The target is an acyl carrier protein from Streptosporangiaceae, possibly a single domain of the full protein. The binder, an antibody Fv, meets it at a site made of helices and adjoining loops, where acidic, basic and leucine side chains lie close together.

Target sequence: MTELEELIGDVISAVGGLSPPVDAVFFESGVTSVMLPALHEKIRRRTGRDFPLTAFFAHPTIRSLAAYLDGPLAAPEPLNDRPQGLAAARRNLRAQLMQRKG

Starting antibody: VH: DVQLQQSGAELVRPGASVKLSCKASGYSSTLFIMHWVKQTPVHGLEWIGAIQISNGNTAYSQKFKGKATKTADKSSSTAYMELRSLTSEDSAVYYCTILSYGEDGGDYWGQGTLVTVSS VL: DIVMTQSPKSMSMSVGERVTLSCKASENINDKFSWYQQKPEQSPKLLIYGESPGLTGVPDRFTGSGSATDFTLTLSSVQAEDLADYYCGQNVGGRLTFGAGTKLELK

Co-folded model of the target and the binder:
Amino acid sequence: MTELEELIGDVISAVGGLSPPVDAVFFESGVTSVMLPALHEKIRRRTGRDFPLTAFFAHPTIRSLAAYLDGPLAAPEPLNDRPQGLAAARRNLRAQLMQRKG
Amino acid sequence: DVQLQQSGAELVRPGASVKLSCKASGYSSTLFIMHWVKQTPVHGLEWIGAIQISNGNTAYSQKFKGKATKTADKSSSTAYMELRSLTSEDSAVYYCTILSYGEDGGDYWGQGTLVTVSS
Amino acid sequence: DIVMTQSPKSMSMSVGERVTLSCKASENINDKFSWYQQKPEQSPKLLIYGESPGLTGVPDRFTGSGSATDFTLTLSSVQAEDLADYYCGQNVGGRLTFGAGTKLELK
Repeated sequence: MTELEELIGDVISAVGGLSPPVDAVFFESGVTSVMLPALHEKIRRRTGRDFPLTAFFAHPTIRSLAAYLDGPLAAPEPLNDRPQGLAAARRNLRAQLMQRKG
Repeated sequence: DVQLQQSGAELVRPGASVKLSCKASGYSSTLFIMHWVKQTPVHGLEWIGAIQISNGNTAYSQKFKGKATKTADKSSSTAYMELRSLTSEDSAVYYCTILSYGEDGGDYWGQGTLVTVSS
Repeated sequence: DIVMTQSPKSMSMSVGERVTLSCKASENINDKFSWYQQKPEQSPKLLIYGESPGLTGVPDRFTGSGSATDFTLTLSSVQAEDLADYYCGQNVGGRLTFGAGTKLELK
């Protein structure tokens, strides 16, 4: 596990008492949408790296979120943290997971 | 308790280069982003760019692309910034800073490095 | 780049007066704004991040408010130790820009 993967796992454990494997989808491992604000704030604080809440749906595993946060310091994405943007991101992930099973 | 210690003042000639350093101590991780900020009386505070210490990834303000190059040494938690092709417009105080998002006001600033470019 | 337009450039105040400083962003920055204090011969210091009150070591007389593009810093009762330069800033996507600053002086 990388240092950033360990950090994300530690935050998930601190907020929810969970220990998902690094390749497990958060929302199939007990992480809930109500946990996301706390996870978001703790990860931002410990890394100094801003990212949209929708990242939890776009990069829905410890490994993929860590890879995203370890990527280029690019121009900011459009802000999609409003309820409508979060709902759309959740729907997109659900569709992707259904394709995996199909 | 986090401290940022910057290298000492520089007196340099036009056309030369200078390499400034900023060492972070009291931080238990290398998962932080070091920002560099220029201060002059004319322009106030200007962001130069940032570097993620753990991987060396950088961002630059458009104004400072080609002027500034940032590097880091992860093992010593030290960030470096080289300014090249110096002119009198580069005379300034240069700060390093770690900005935190959150409740305890956890931004940290170095003491500043005065760079004077004099012919 | 997001431009932060700060006003006034300076103000002279008596101890105990209420002070309001203004800052306007050139585009919507949501809650990603900050206020900094810089005393003579010192580095900047964060006073306010977003709308979060209660930063450690910042007196309760400092409050920040604002929305989208228009932000204010209010001192409810200025003290002598508050005489400094004040800067607003934004950090959308980790890319910083600052206002030109406001000098707060004692009458």

All structures and binding effects described here come from computation, and none has been measured. Heavy- and light-chain residues carry the prefixes H: and L:, target residues have no prefix, and numbering is sequential along each chain.

Initially, H:Ser29 and H:Thr30 in CDR-H1 hydrogen-bond to Glu3, H:Leu31 rests against Glu3, Leu4 and Leu7, and H:Ile33 lies on Arg49. In CDR-H2, H:Gln52 hydrogen-bonds to Arg49, H:Asn55 to Asp70, and H:Asn57 to the backbone of Asp70 and Gly71. L:Lys32 forms a salt bridge with Asp50. Each mutant is compared with the parent sequence, the best design up to that point.

The first mutant combines H:Ser29Glu, H:Gly102Ser, H:Glu103Thr and L:Gly94Asn, and the modelled interaction gets stronger. H:Glu29 trades the Glu3 hydrogen bond for a salt bridge with Arg46. In CDR-H3, H:Ser102 settles against Arg45, while H:Thr103 makes no lasting contact. In CDR-L3, where glycine had no steady partner, L:Asn94 meets Arg49 and Asp50 and hydrogen-bonds to the latter's backbone. Elsewhere, salt bridges join H:Lys74 to Glu3 and H:Asp104 to Arg45, and H:Gln52 bonds to the Leu69 backbone. Better charge pairing may contribute, but no single mutation can be credited. All four enter the parent sequence.

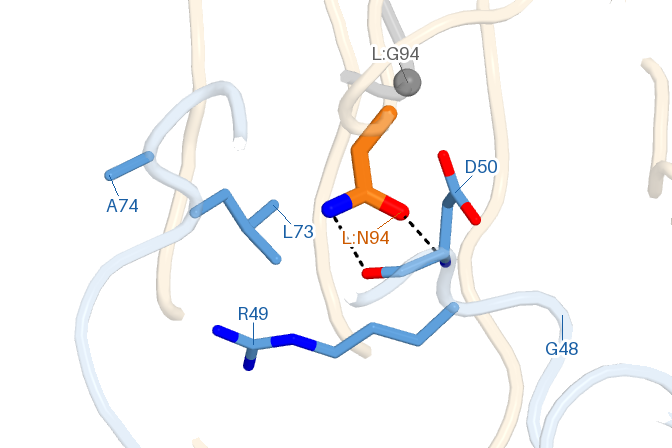
L:Gly94Asn is shown near Arg49, Asp50 and Leu73, with old side chains in gray, new ones in orange and target residues in blue. The close-ups each come from a single predicted structure, whose polar contacts are dashed; the text counts only contacts that most of the models share.

With L:Asn94Asp, the antibody is less likely to bind, by the model. Aspartate keeps the asparagine's contacts and adds a salt bridge with Arg49, but it also puts a negative charge beside Asp50, which may cost more than the bridge returns.

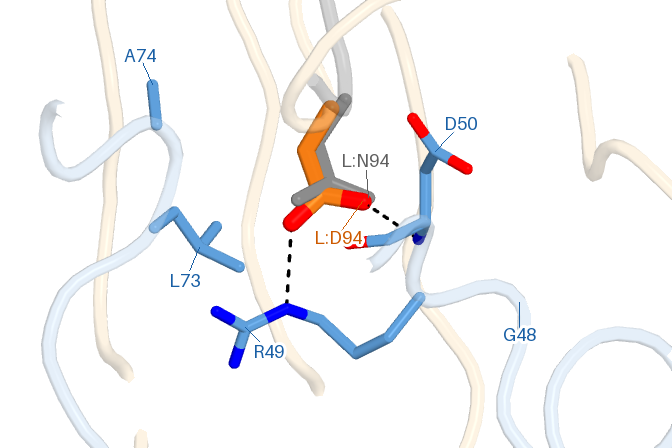
L:Asn94Asp is shown beside Arg49 and Asp50.

L:Asn94Tyr, at the same position, weakens the modelled interaction. The ring reaches Leu73 and the bond to the Asp50 backbone survives, yet H:Gln52 and H:Asn57 lose their bonds to the backbone of Leu69 and Gly71, respectively. The added bulk appears to buy packing at the expense of nearby polar contacts. Asparagine stays.

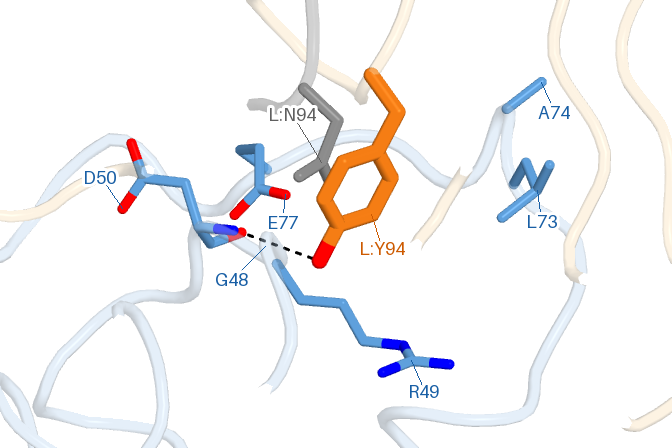
L:Asn94Tyr is shown with Arg49, Asp50, Leu73 and Glu77.

Next door in CDR-L3, L:Gly93Pro makes binding less likely, by the model. Glycine hydrogen-bonds to Asp50 through its backbone, whereas proline, which is rigid and has no amide hydrogen, lies against Pro72 instead. The antibody shifts on the target, and H:Thr30, H:Gln52 and H:Asn55 lose hydrogen bonds, suggesting that this loop helps position the heavy chain too.

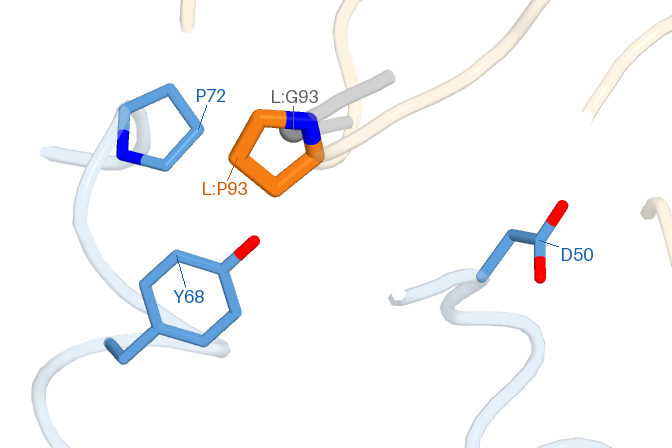
L:Gly93Pro is shown near Asp50, Tyr68 and Pro72, with the parent overlaid on the mutant's pose.

H:Ile33Met, H:Leu99Met, H:Ser100Asp and L:Gly93Ala together give a weaker modelled interaction. H:Met33 keeps Arg49 and extends to Leu73, but the two CDR-H3 residues remain peripheral, and H:Asp100 forms no salt bridge with nearby Arg44 or Arg45. L:Ala93 touches Pro76 and, like proline, loses the backbone bond to Asp50. That loss is a plausible cause, though it is not isolated here.

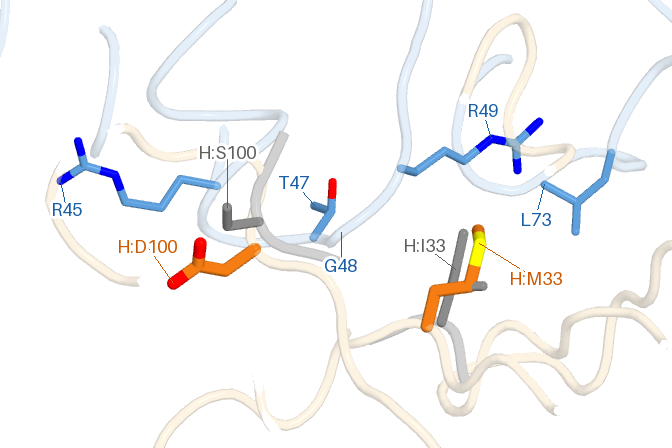
H:Ile33Met and H:Ser100Asp are shown with Arg45, Thr47, Arg49 and Leu73.

A mutant carrying H:Leu31Asp, H:Gln52Arg, H:Leu99Ser and L:Val92Asn is far less likely to bind, by the model. No reliable arrangement of the complex emerges, so only the parent's contacts offer clues. Aspartate would replace a leucine that covers Leu4 and Leu7 with a charge next to Glu3, and arginine would face Arg49, the glutamine's hydrogen-bond partner. Either could be repulsive. The other two positions only graze the target in the parent.

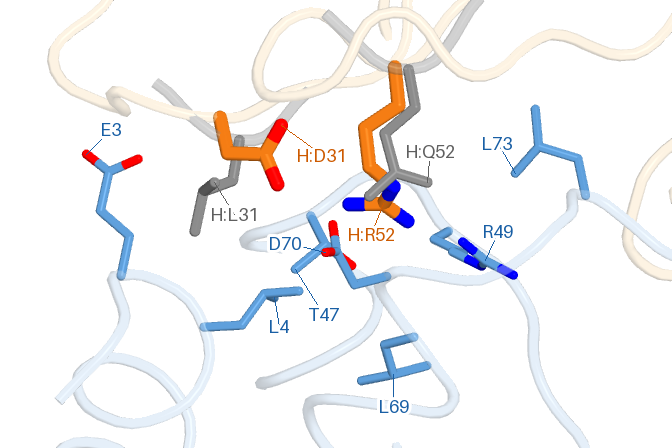
H:Gln52Arg and H:Leu31Asp are placed on the parent's pose, near Glu3, Leu4, Arg49 and Leu69.

Combining H:Leu31Ala, H:Asn55His, H:Leu99Arg and L:Arg95Thr weakens the modelled interaction. H:Ala31 gains backbone hydrogen bonds but no longer reaches Leu4 or Leu7, and H:His55 holds the side chain of Asp70 while releasing its backbone. H:Arg99 bonds to the Arg45 backbone, and L:Thr95 has no stable contact. The antibody moves, breaking the H:Gln52 bonds to Arg49 and Leu69 and the H:Lys74 salt bridge. The new contacts apparently do not repay these losses.

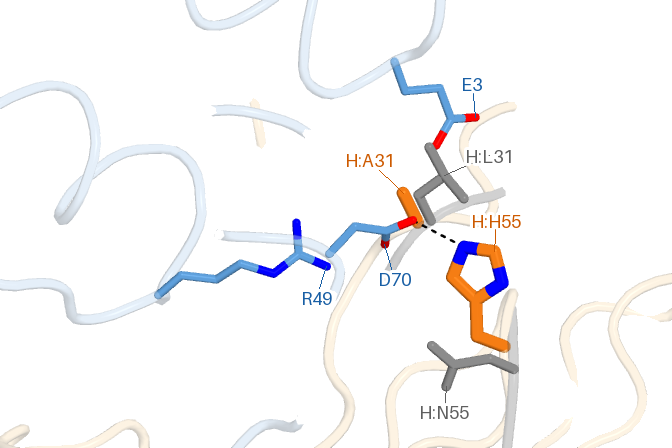
H:Leu31Ala and H:Asn55His are shown with Glu3, Arg49 and Asp70, with the parent overlaid on the mutant's pose.

H:Ile33Val shortens a CDR-H1 side chain by one carbon, and the modelled interaction gets stronger. Isoleucine rests only on Arg49, whereas valine fits against Gly48, Arg49 and Leu73 and makes a main-chain hydrogen bond with the backbone of Thr47. H:Ser102 also gains a bond to Glu41. The smaller branched residue probably lets the two backbones approach more closely. This mutant becomes the parent sequence.

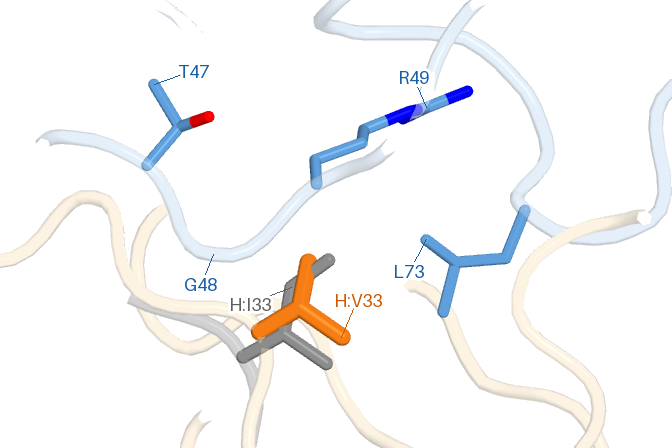
H:Ile33Val is shown among Thr47, Gly48, Arg49 and Leu73.

In CDR-H3, H:Tyr101Ser leaves the antibody less likely to bind, by the model. The tyrosine spreads across Arg44, Gly48, Arg49 and Asp50, while serine merely brushes Arg45. The bonds from H:Val33 to Thr47 and from H:Ser102 to Glu41 also disappear. A broad ring seems well suited to this stretch, where a glycine leaves the target's backbone accessible.

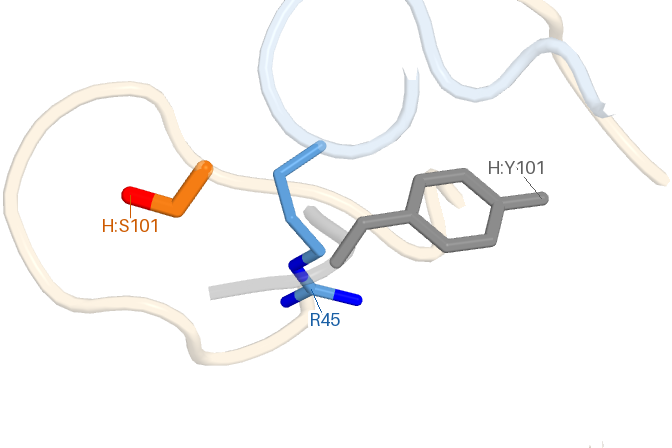
H:Tyr101Ser is shown near Arg45, with the parent overlaid on the mutant's pose.

With H:Ser54Asp, H:Ala59Arg, H:Leu99Tyr and H:Ser102Asn, the modelled interaction gets much weaker. In CDR-H2, H:Asp54 pairs with Arg49 but sits close to the like-charged Asp70, and H:Arg59 adds a bond to the Leu73 backbone. H:Tyr99 stays marginal, and H:Asn102 lacks the serine's bonds to Glu41 and Arg45. H:Val33 also loses its hold on Thr47, Gly48 and Leu73, so the gains may come at the price of the close central fit.

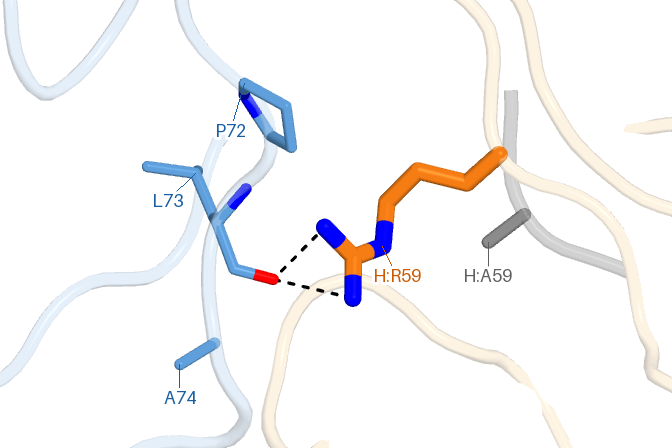
H:Ala59Arg is shown beside Pro72, Leu73 and Ala74.

H:Val33Thr, H:Gln52Arg, H:Ser100Glu and L:Asn30Gly make binding far less likely, by the model. The antibody cannot be placed with confidence, so its new contacts are unknown. Threonine would bring a hydroxyl into the valine's snug position, and arginine would again confront Arg49. Both mutants containing H:Gln52Arg fare poorly, which casts suspicion on it without separating it from its companions.

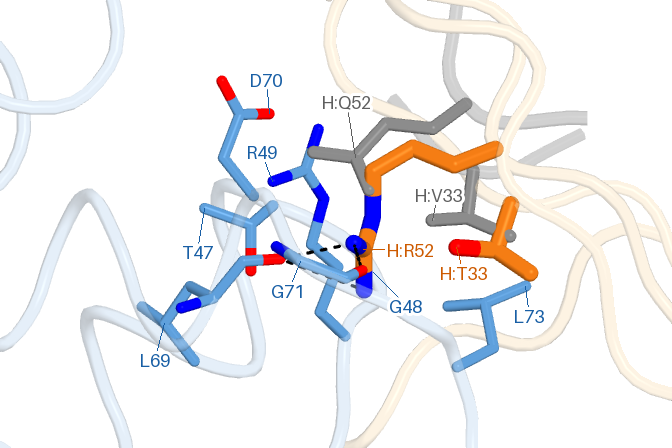
H:Gln52Arg and H:Val33Thr are shown with Thr47, Arg49, Leu69 and Leu73.

H:Leu31Ile leaves the modelled interaction essentially unchanged. Leucine contacts Glu3 and Leu4 in the current parent, and isoleucine adds Leu7 and Thr47 to no evident benefit. Either aliphatic residue seems to suit this patch, and leucine is retained.

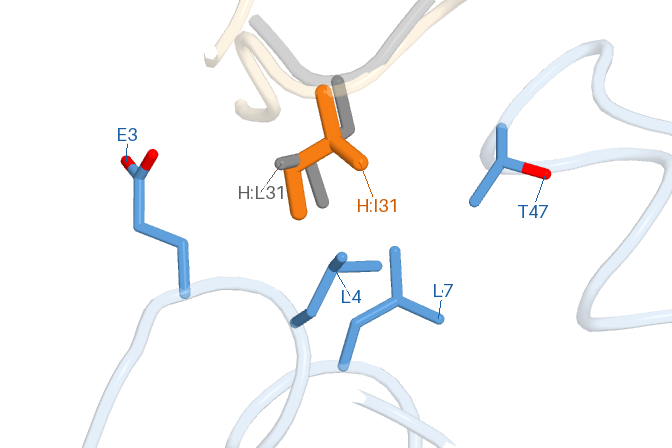
H:Leu31Ile is shown with Glu3, Leu4, Leu7 and Thr47.

The mutant bearing H:Ser54Thr, H:Asn57Trp, H:Thr58Ser and H:Asp104Tyr is much less likely to bind, by the model. Its predicted structure is too uncertain to interpret. In the parent, H:Asn57 bonds to the backbone of Asp70 and Gly71, and H:Asp104 pairs with Arg45. Large aromatic residues could disrupt either arrangement, while the two conservative mutations affect only glancing contacts.

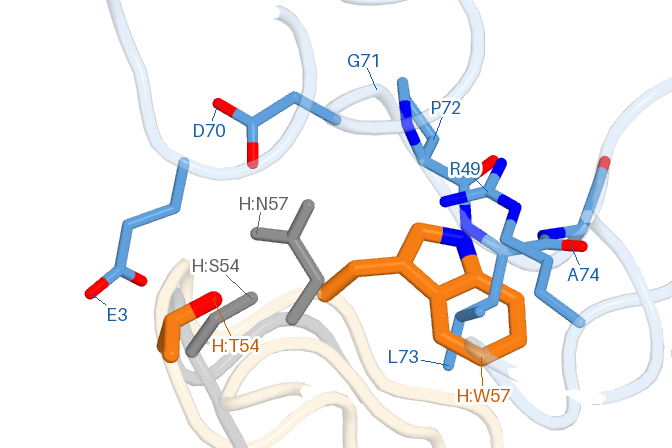
H:Asn57Trp and H:Ser54Thr are placed on the parent's pose, near Arg49, Asp70, Gly71 and Leu73.

H:Tyr27Thr, H:Ala50Gln, H:Ile51Gly and L:Asn28Tyr greatly weaken the modelled interaction. H:Gln50 makes fuller contact with Leu73, L:Tyr28 in CDR-L1 meets Arg82 where asparagine met Leu79, and H:Gln52 loses its bond to Leu69. Neither H:Thr27 nor H:Gly51 engages the target steadily. These modest differences do not explain so large an effect, although removing tyrosine and isoleucine might loosen the antibody's own loops.

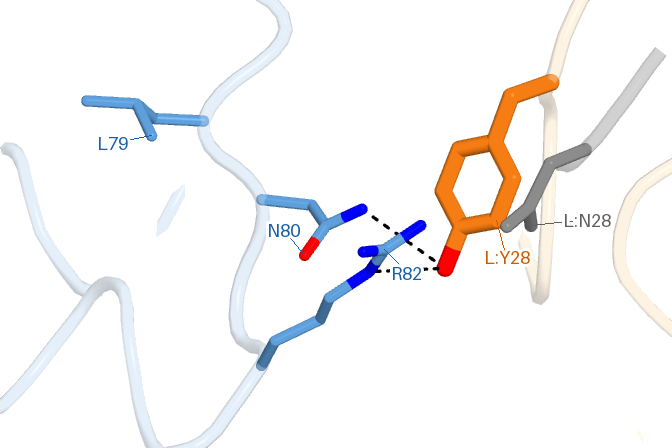
L:Asn28Tyr is shown beside Leu79, Asn80 and Arg82.

After H:Glu29Asp, binding is about as likely as before, by the model. The glutamate no longer holds its earlier salt bridge in this parent, and aspartate only skims Glu3, Leu7 and Arg46. The position appears to contribute little, and the parent sequence stands.

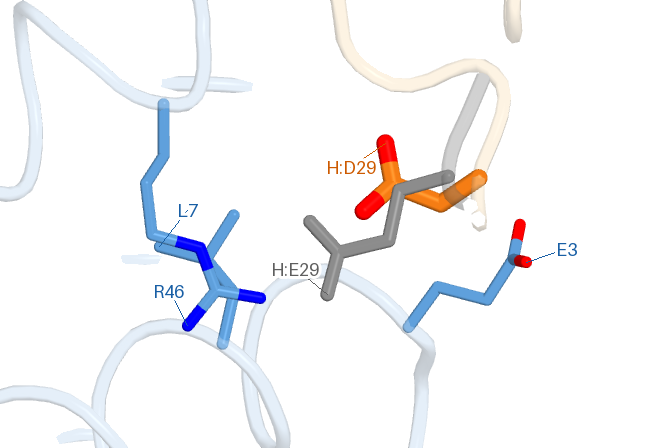
H:Glu29Asp is shown with Glu3, Leu7 and Arg46.

When H:Glu29Ser, H:Tyr101Phe, H:Asp104Ser and L:Lys32Arg are combined, the modelled interaction gets stronger. H:Ser29 has no steady contact, and H:Phe101 covers the same residues as tyrosine, suggesting that the hydroxyl is dispensable. H:Ser104 replaces the Arg45 salt bridge with a hydrogen bond and removes a negative charge near Glu41. In CDR-L1, lysine bridges Asp50 and Glu77, whereas L:Arg32 bridges Asp50 and Asp81 and bonds to the Phe51 backbone, despite lying near Arg44. L:Asn91 also gains a bond to Asp50. Relief of repulsion at Glu41 and arginine's wider hydrogen-bonding reach may both help, but their shares are unresolved. All four mutations are kept.

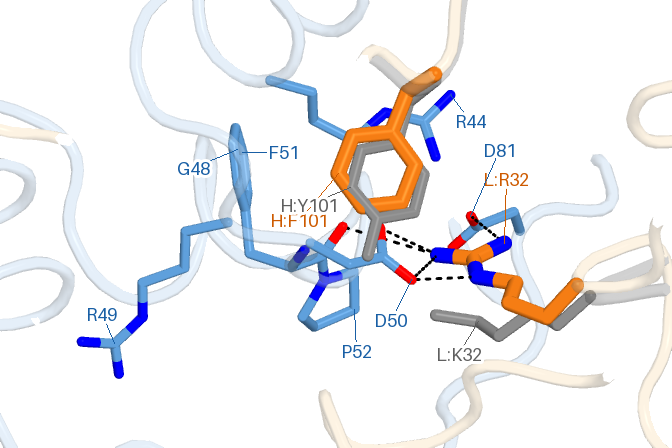
H:Tyr101Phe and L:Lys32Arg are shown with Arg44, Arg49, Asp50, Phe51 and Asp81.

This mutant is the best design overall and, by the model, is far more likely to bind than the starting antibody. Its interface is predicted with confidence. It differs from the start by H:Ile33Val, H:Tyr101Phe, H:Gly102Ser, H:Glu103Thr, H:Asp104Ser, L:Lys32Arg and L:Gly94Asn.

Final antibody: VH: DVQLQQSGAELVRPGASVKLSCKASGYSSTLFVMHWVKQTPVHGLEWIGAIQISNGNTAYSQKFKGKATKTADKSSSTAYMELRSLTSEDSAVYYCTILSFSTSGGDYWGQGTLVTVSS VL: DIVMTQSPKSMSMSVGERVTLSCKASENINDRFSWYQQKPEQSPKLLIYGESPGLTGVPDRFTGSGSATDFTLTLSSVQAEDLADYYCGQNVGNRLTFGAGTKLELK

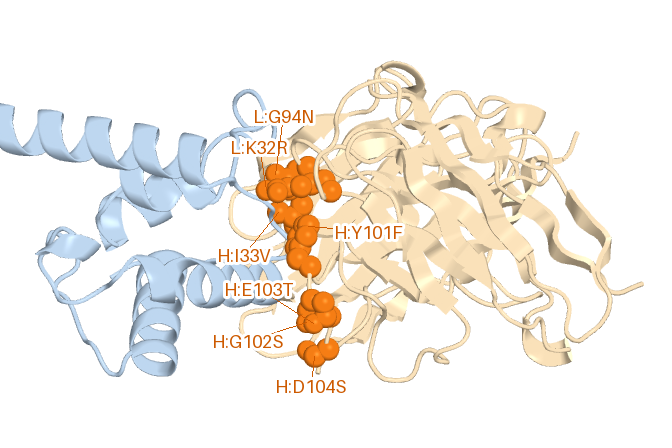
The whole final complex is shown with the target in pale blue, the antibody in pale orange and side chains that differ from the start as orange spheres.

The predictions favor a binder that fits closely around the target segment from Arg44 to Asp50. This means a compact branched residue at H:33, where valine permits backbone pairing with Thr47, and an aromatic ring at H:101. Around Asp50, they favor a positive side chain at L:32, neutral asparagines at L:91 and L:94, and glycine at L:93. On the flanks, leucine or isoleucine at H:31 covers Leu4 and Leu7, H:Thr30 and the framework residue H:Lys74 hold Glu3, and the amides H:Gln52, H:Asn55 and H:Asn57 bond to Arg49 and the stretch from Leu69 to Gly71. Small, neutral polar residues at H:102 and H:104 appear to suit the mixed charges of Glu41 and Arg45.

The predictions disfavor serine in place of the H:101 ring, proline at L:93, and aspartate or tyrosine at L:94. Less directly, the combined mutants argue against arginine at H:52, a small or acidic residue at H:31, and bulk at H:57. Because opposite charges sit side by side on this target, a salt bridge to one residue can bring repulsion from its neighbor, and added contacts tend not to improve predicted binding when they displace the existing backbone hydrogen bonds.